Interviewer: The target is the protein component of ribonuclease P from Bacillota: MKFTVTIKRNHEFQRLYHKGKSAVTPYLALYCRKNRRMENRLGLTVGKKVGGAVTRNRVRRRVREIYRLHEGELRPGYDIVVVARVKAAFATYRQLERSFLSLADKLGLKAREAGEP

The starting design is a 94-residue minibinder: DPKEELKDMKEQAKKFMERFKEHMRELRKRLKESKDEETRKKLRHRIRSTKRYAKRVARESMKIVRRLFKRSGGKGKKLADEVLKILRELLKMQ

Folding the sequences together gives this model.
Amino acid sequence: MKFTVTIKRNHEFQRLYHKGKSAVTPYLALYCRKNRRMENRLGLTVGKKVGGAVTRNRVRRRVREIYRLHEGELRPGYDIVVVARVKAAFATYRQLERSFLSLADKLGLKAREAGEP
Amino acid sequence: DPKEELKDMKEQAKKFMERFKEHMRELRKRLKESKDEETRKKLRHRIRSTKRYAKRVARESMKIVRRLFKRSGGKGKKLADEVLKILRELLKMQ
């Protein structure tokens, strides 16, 4: 990710779970909260329920790639946590991508297009 | 402390500018070296998208700086002006 900082500390994840806006699809949950920084910060959670280490790493890699490819379409200045749900293990890349983008749109994380107020 | 936050914003702005310049250099180098038409089209799109994103970051960050300055009661004017200068430079970059 070129312009997004990684969230590393557990208390920062917990703050988003409790105080952030959230939305879900069958594959992903997304939590976000405005921060006071220039850049977005991203955390990923892929719990043991999703599968073994190989499966969890694959899901994590795919979600990171989806974020990286769409990073420039987002508003800056948000803390974001993506939680993979159990069904993410069986999702195609395209299903995960659609999920992420729909959640970002629902939570108001998508940047406005040129010409919009 | 708004003044401490302004100092942090200055460091963030400097780092963002450096990363933006480095990434743009890399994209332009790849474009110059690429012969494949599909790859060239994707690289041009990425260059435009990266510039657009950097300008968005600059505009939103200016709002943050102005709010911090207001919260400071006018303290930290030098820091705020320094950060705004960097952000204005980002808005002008090609």

How does it sit?

Designer: Its first two helices cover target F3, the loop from R36 to E39, and the stretch from G72 to P76. Every structure and outcome here is computed, not measured.

Interviewer: One candidate changes M to Q at position 9, H to N at 23 and S to A at 61. M9 and S61 touch target M38; H23 meets target K2 and F3. Does that favour binding?

Designer: It is predicted to disfavour it heavily. N23 and A61 keep their partners, but Q9 only grazes the target. Reduced nonpolar coverage may contribute.

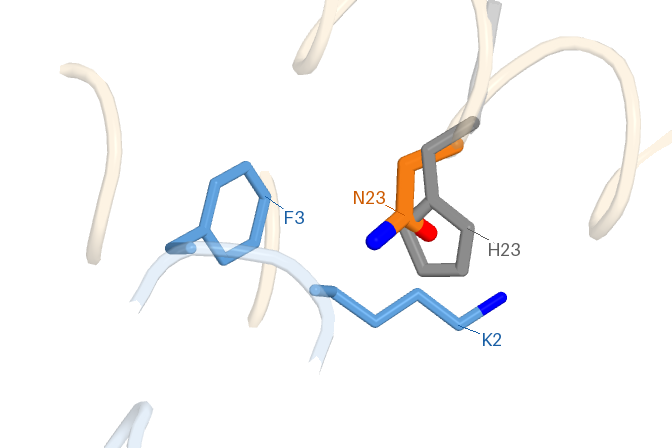
H to N at position 23 near target K2 and F3, with the old side chain gray, the new orange and the target blue. Each close-up shows one of several predicted models, with close polar atoms joined by dashes; some don't hold up in repeat predictions, and the text doesn't count them.

Interviewer: Would you order R to K at 19 with E to L at 60? R19 forms a salt bridge with target E39, and E60 rests on target P76.

Designer: Yes, predicted binding improves, making this the best design so far. K19 trades the bridge for target F3, and L60 covers target M38 as well as P76. Leucine probably suits those nonpolar neighbours better than a charge, though either edit could be responsible.

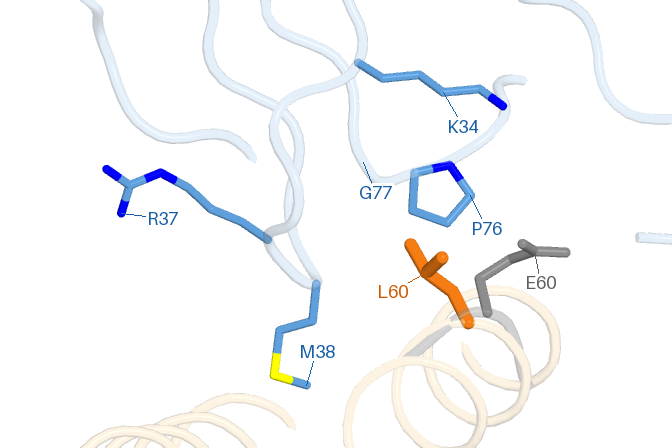
E to L at position 60, near target M38 and P76.

Interviewer: Is binding lost with R to D at 46, S to H at 49 and R to S at 59? R46 lies near target R68, S49 touches target G72, and R59 has no steady partner.

Designer: Yes, predicted binding declines. H49 barely reaches the target, and binder H45 loses its hydrogen bond to target E73. Histidine may fit poorly there.

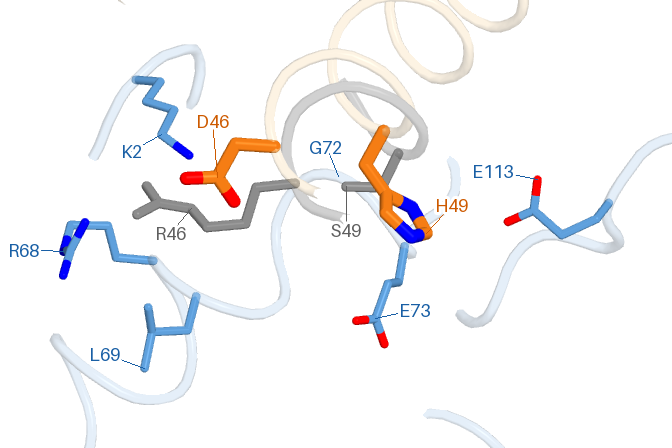
S to H at position 49 and R to D at 46, near target R68, G72 and E73.

Interviewer: Is F to V at 20, Y to Q at 53 and R to S at 59 stronger? F20 grazes target F3, Y53 touches target F3, G72, L74 and P76, and R59 is free.

Designer: No, far weaker in the prediction. Q53 hydrogen-bonds to the target's L74 backbone but leaves P76, while binder positions 19, 20 and 23 lose F3. One hydrogen bond probably cannot replace that packing.

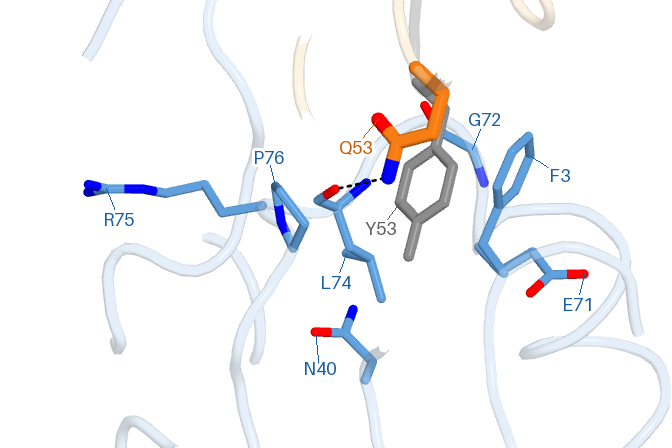
Y to Q at position 53, near target F3, L74 and P76.

Interviewer: How would binding shift with R to Q at 52 and L to F at 60? R52 touches target E113; L60 spans target M38 and P76.

Designer: It is expected to weaken. Q52 loses its partner, and F60 swaps target M38 for G77. Binder Y53 also leaves target L74 and P76, perhaps displaced by the bulkier ring.

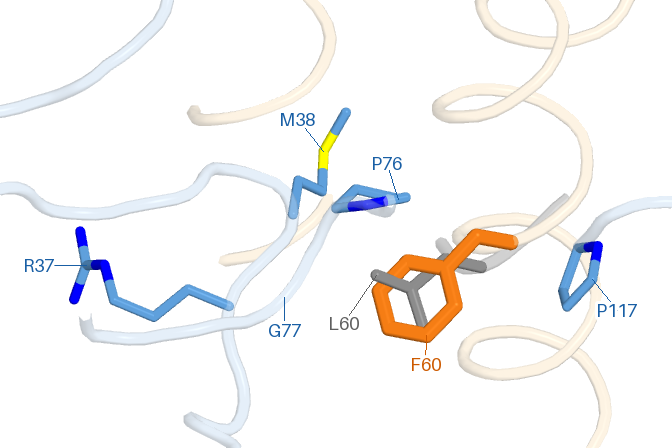
L to F at position 60, near target M38, P76 and G77.

Interviewer: Does R to G at 52, Y to T at 53 and S to M at 61 enhance affinity? That replaces partners of target E113, the F3 patch and M38, respectively.

Designer: No, predicted affinity falls sharply, and no reliable pose emerges. Glycine can loosen a helix and threonine lacks tyrosine's reach, but the causes remain entangled.

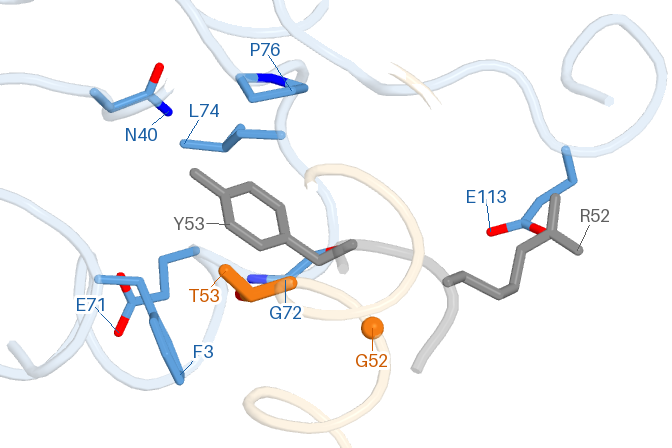
Y to T at position 53 and R to G at 52, near target F3, P76 and E113.

Interviewer: Do M to L at 17 and L to N at 87 favour binding? Neither residue now touches the target steadily.

Designer: The prediction is about unchanged, so they aren't kept. Their replacements also lack steady contacts, which probably explains it.

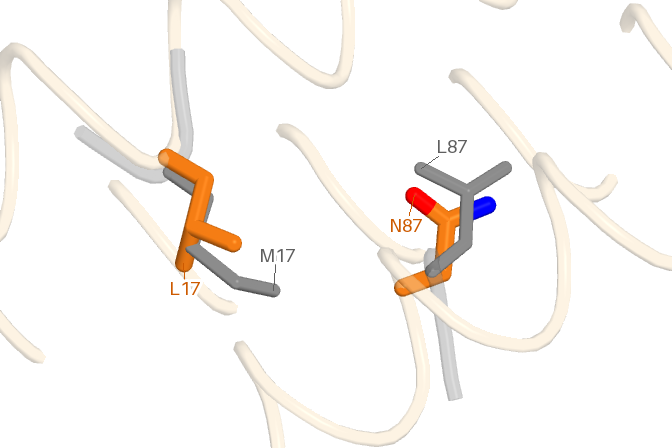
L to N at position 87 and M to L at 17, with no target residue close enough to draw.

Interviewer: Would you order S to K at 49, Y to F at 53 and R to I at 67? S49 touches target G72, Y53 its four partners, and R67 sits near target R36.

Designer: No, predicted binding drops. K49 gains a salt bridge to target E73, but binder H45 loses its bond there, and F53 keeps only target F3 and G72. Tyrosine's hydroxyl may help seat the ring.

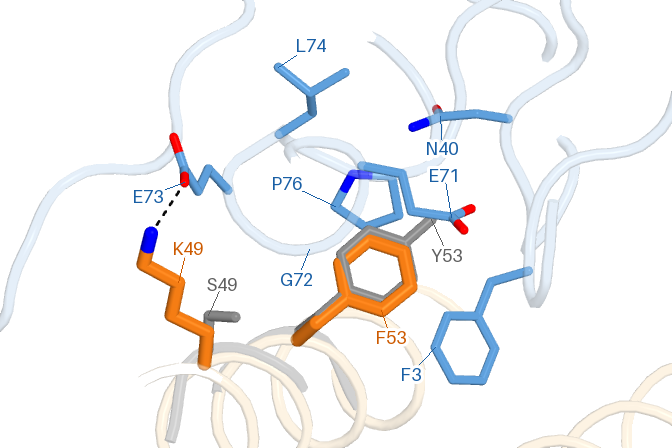
Y to F at position 53 and S to K at 49, near target F3, G72 and E73.

Interviewer: Is binding lost with F to S at 16, V to A at 57 and L to N at 87? F16 touches target F3 and M38, V57 touches target M38 and P76, and L87 is free.

Designer: No, predicted binding improves, and this becomes the best design so far. S16 keeps target M38 and A57 keeps P76. Binder F20 settles onto target F3, and binder Q12 regains target R37 and a hydrogen bond to the M38 backbone. Smaller side chains may allow closer seating; N87 looked neutral earlier.

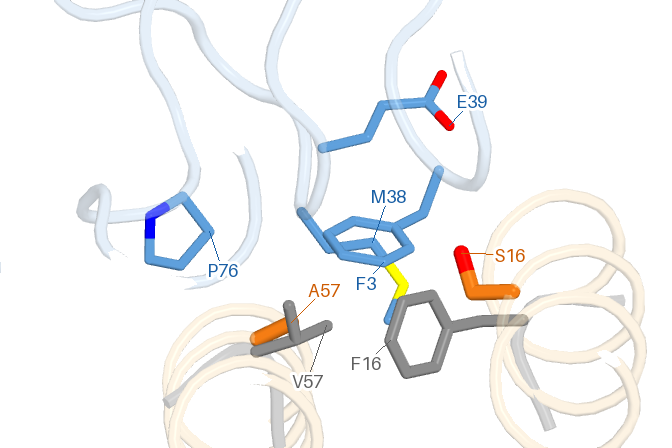
F to S at position 16 and V to A at 57, near target F3, M38 and P76.

Interviewer: Is Q to G at 12 with L to I at 60 stronger? Q12 holds target R37 and M38; L60 covers target M38 and P76.

Designer: No, it is predicted to be much weaker, with no dependable pose. Glycine removes the hydrogen-bonding side chain, and isoleucine's early branch may fit badly.

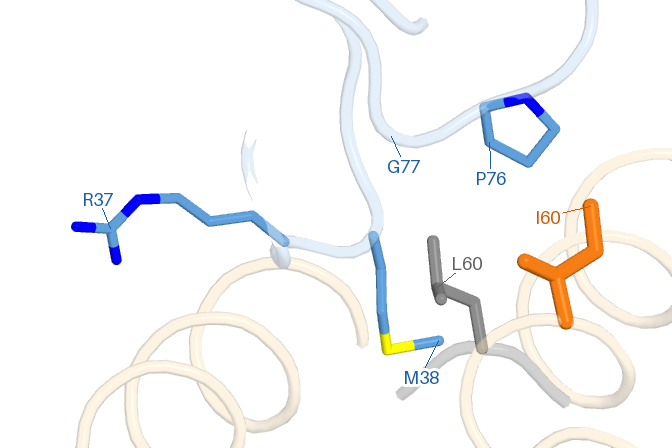
L to I at position 60, near target M38 and P76.

Interviewer: How would binding shift with M to K at 9, Y to T at 53 and R to G at 67? M9 grazes target R36, Y53 now also hydrogen-bonds to target N40, and R67 is free.

Designer: It would likely weaken greatly; the model cannot place the binder confidently. Losing the well-connected tyrosine is my main suspect.

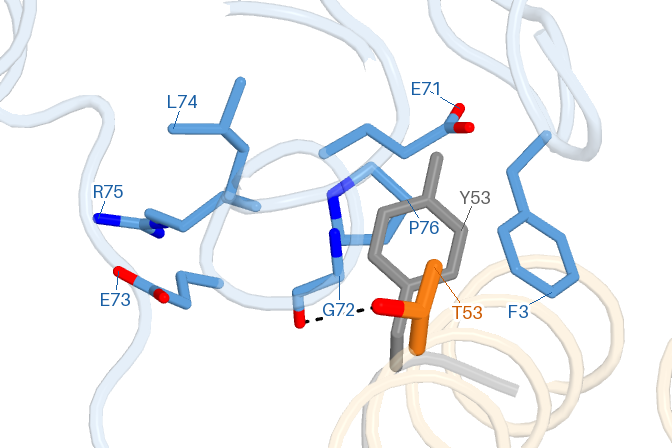
Y to T at position 53, near target F3, G72 and P76.

Interviewer: Do Q to E at 12 and E to K at 38 enhance affinity? Q12 holds target R37 and M38; binder E38 has no steady partner.

Designer: No, predicted affinity is comparable, so neither is kept. E12 retains those contacts and adds a hydrogen bond to the target's E39 backbone, possibly offset by repulsion between the two glutamates.

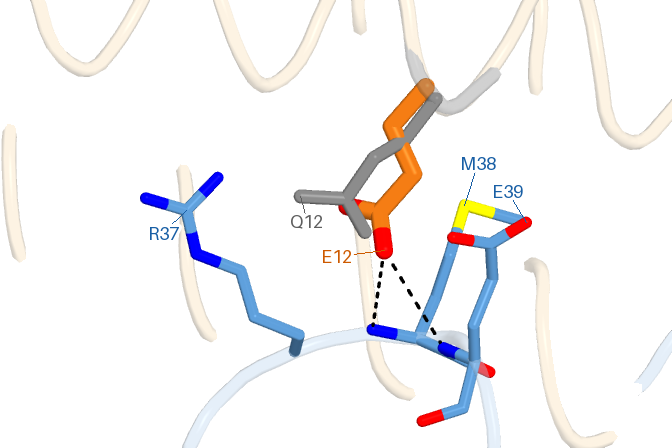
Q to E at position 12, near target R37, M38 and E39.

Interviewer: Does Q to E at 12 favour binding alongside S to M at 61? Both current residues touch target M38.

Designer: The pair is predicted to disfavour it, although E12 forms a salt bridge with target R37 and M61 still touches M38. Since E12 was tolerated before, methionine's bulk is the likelier cost, though the contacts don't establish that.

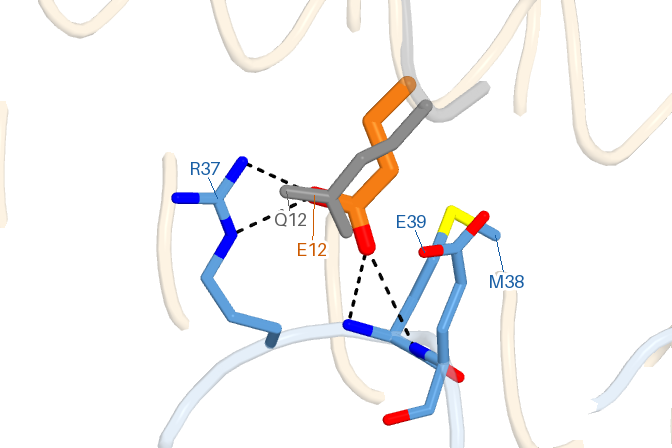
Q to E at position 12, beside target R37, M38 and E39.

Interviewer: Would you order Q to E at 12 with Y to M at 53? Q12 meets the target's M38 loop, Y53 its F3 patch.

Designer: No, predicted binding plunges, leaving no trustworthy pose. Methionine is nonpolar but probably cannot replace a flat ring and hydroxyl.

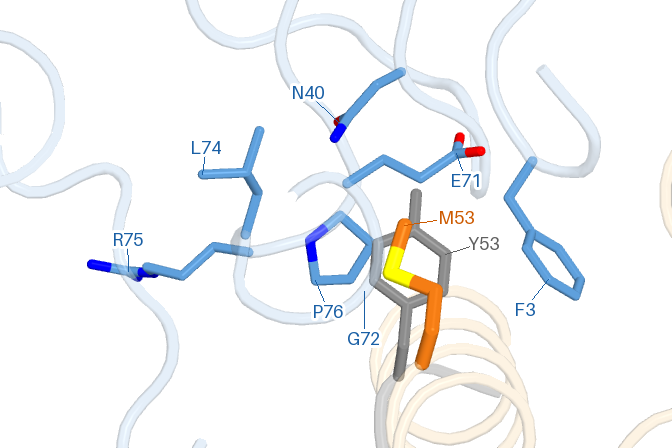
Y to M at position 53, near target F3, N40 and P76.

Interviewer: Is binding lost with Q to L at 12 and Y to I at 53? The current residues hydrogen-bond to target M38 and N40, respectively.

Designer: Yes, severely in the prediction, and the pose is uncertain. Neither new side chain can hydrogen-bond, which may contribute.

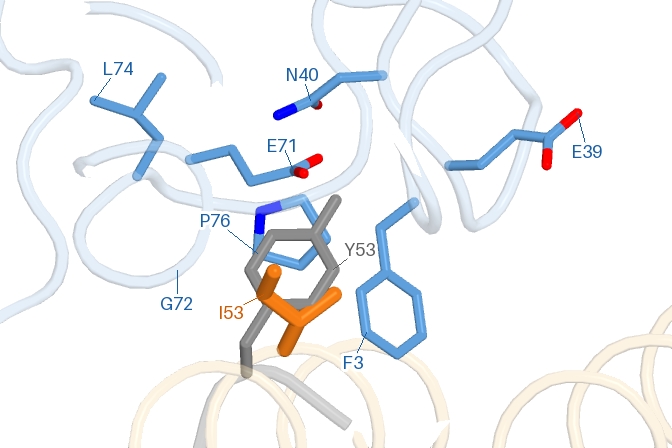
Y to I at position 53, near target F3, N40 and P76.

Interviewer: Is Q to I at 12, H to W at 23 and Y to V at 53 stronger? Q12 touches target R37 and M38, while H23 and Y53 both meet target F3.

Designer: No, it is modelled as far weaker, without a convincing pose. Valine probably leaves a gap, and tryptophan may crowd the target.

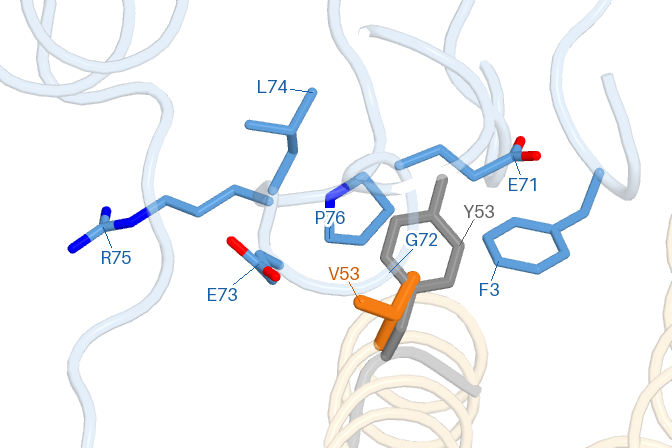
Y to V at position 53, overlaid on the earlier design's pose near target F3 and P76.

Interviewer: How would binding shift with S to E at 16, R to Q at 46 and L to F at 90? S16 touches target M38, R46 grazes target L69, and L90 grazes target M38.

Designer: It is expected to weaken greatly. E16 sits near target E39, and binder Q12 loses target R37 and its backbone hydrogen bond. Charge repulsion may unsettle that contact region.

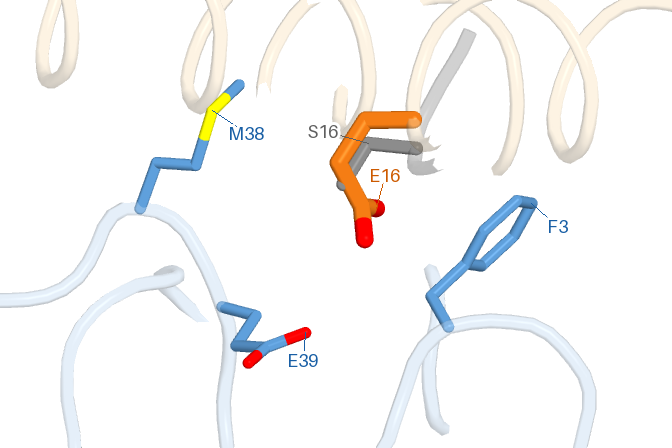
S to E at position 16, near target F3, M38 and E39.

Interviewer: Which design is best overall?

Designer: The one carrying S16, K19, A57, L60 and N87, predicted to bind better than the start: DPKEELKDMKEQAKKSMEKFKEHMRELRKRLKESKDEETRKKLRHRIRSTKRYAKRAARLSMKIVRRLFKRSGGKGKKLADEVLKINRELLKMQ

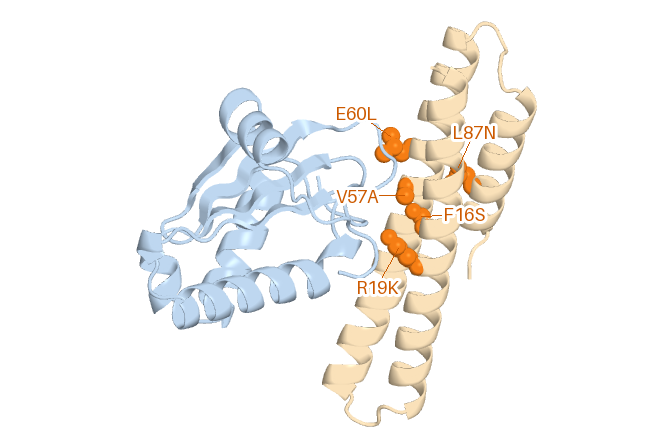
The final complex, with the target pale blue, the binder pale orange and changed side chains as orange spheres.

Interviewer: What does this target want?

Designer: The predictions favour tyrosine at binder position 53, spanning target F3, G72, L74 and P76. Every candidate replacing it fares worse, though each carries other edits. They favour leucine at 60 across target M38 and P76, glutamine or glutamate at 12 for the M38 backbone, and K19, F20 and H23 around target F3. Small residues appear to suit 16, 49, 57 and 61. The predictions argue against bulk at 49 or 61, phenylalanine or isoleucine at 60, and negative charge at 16 beside target E39.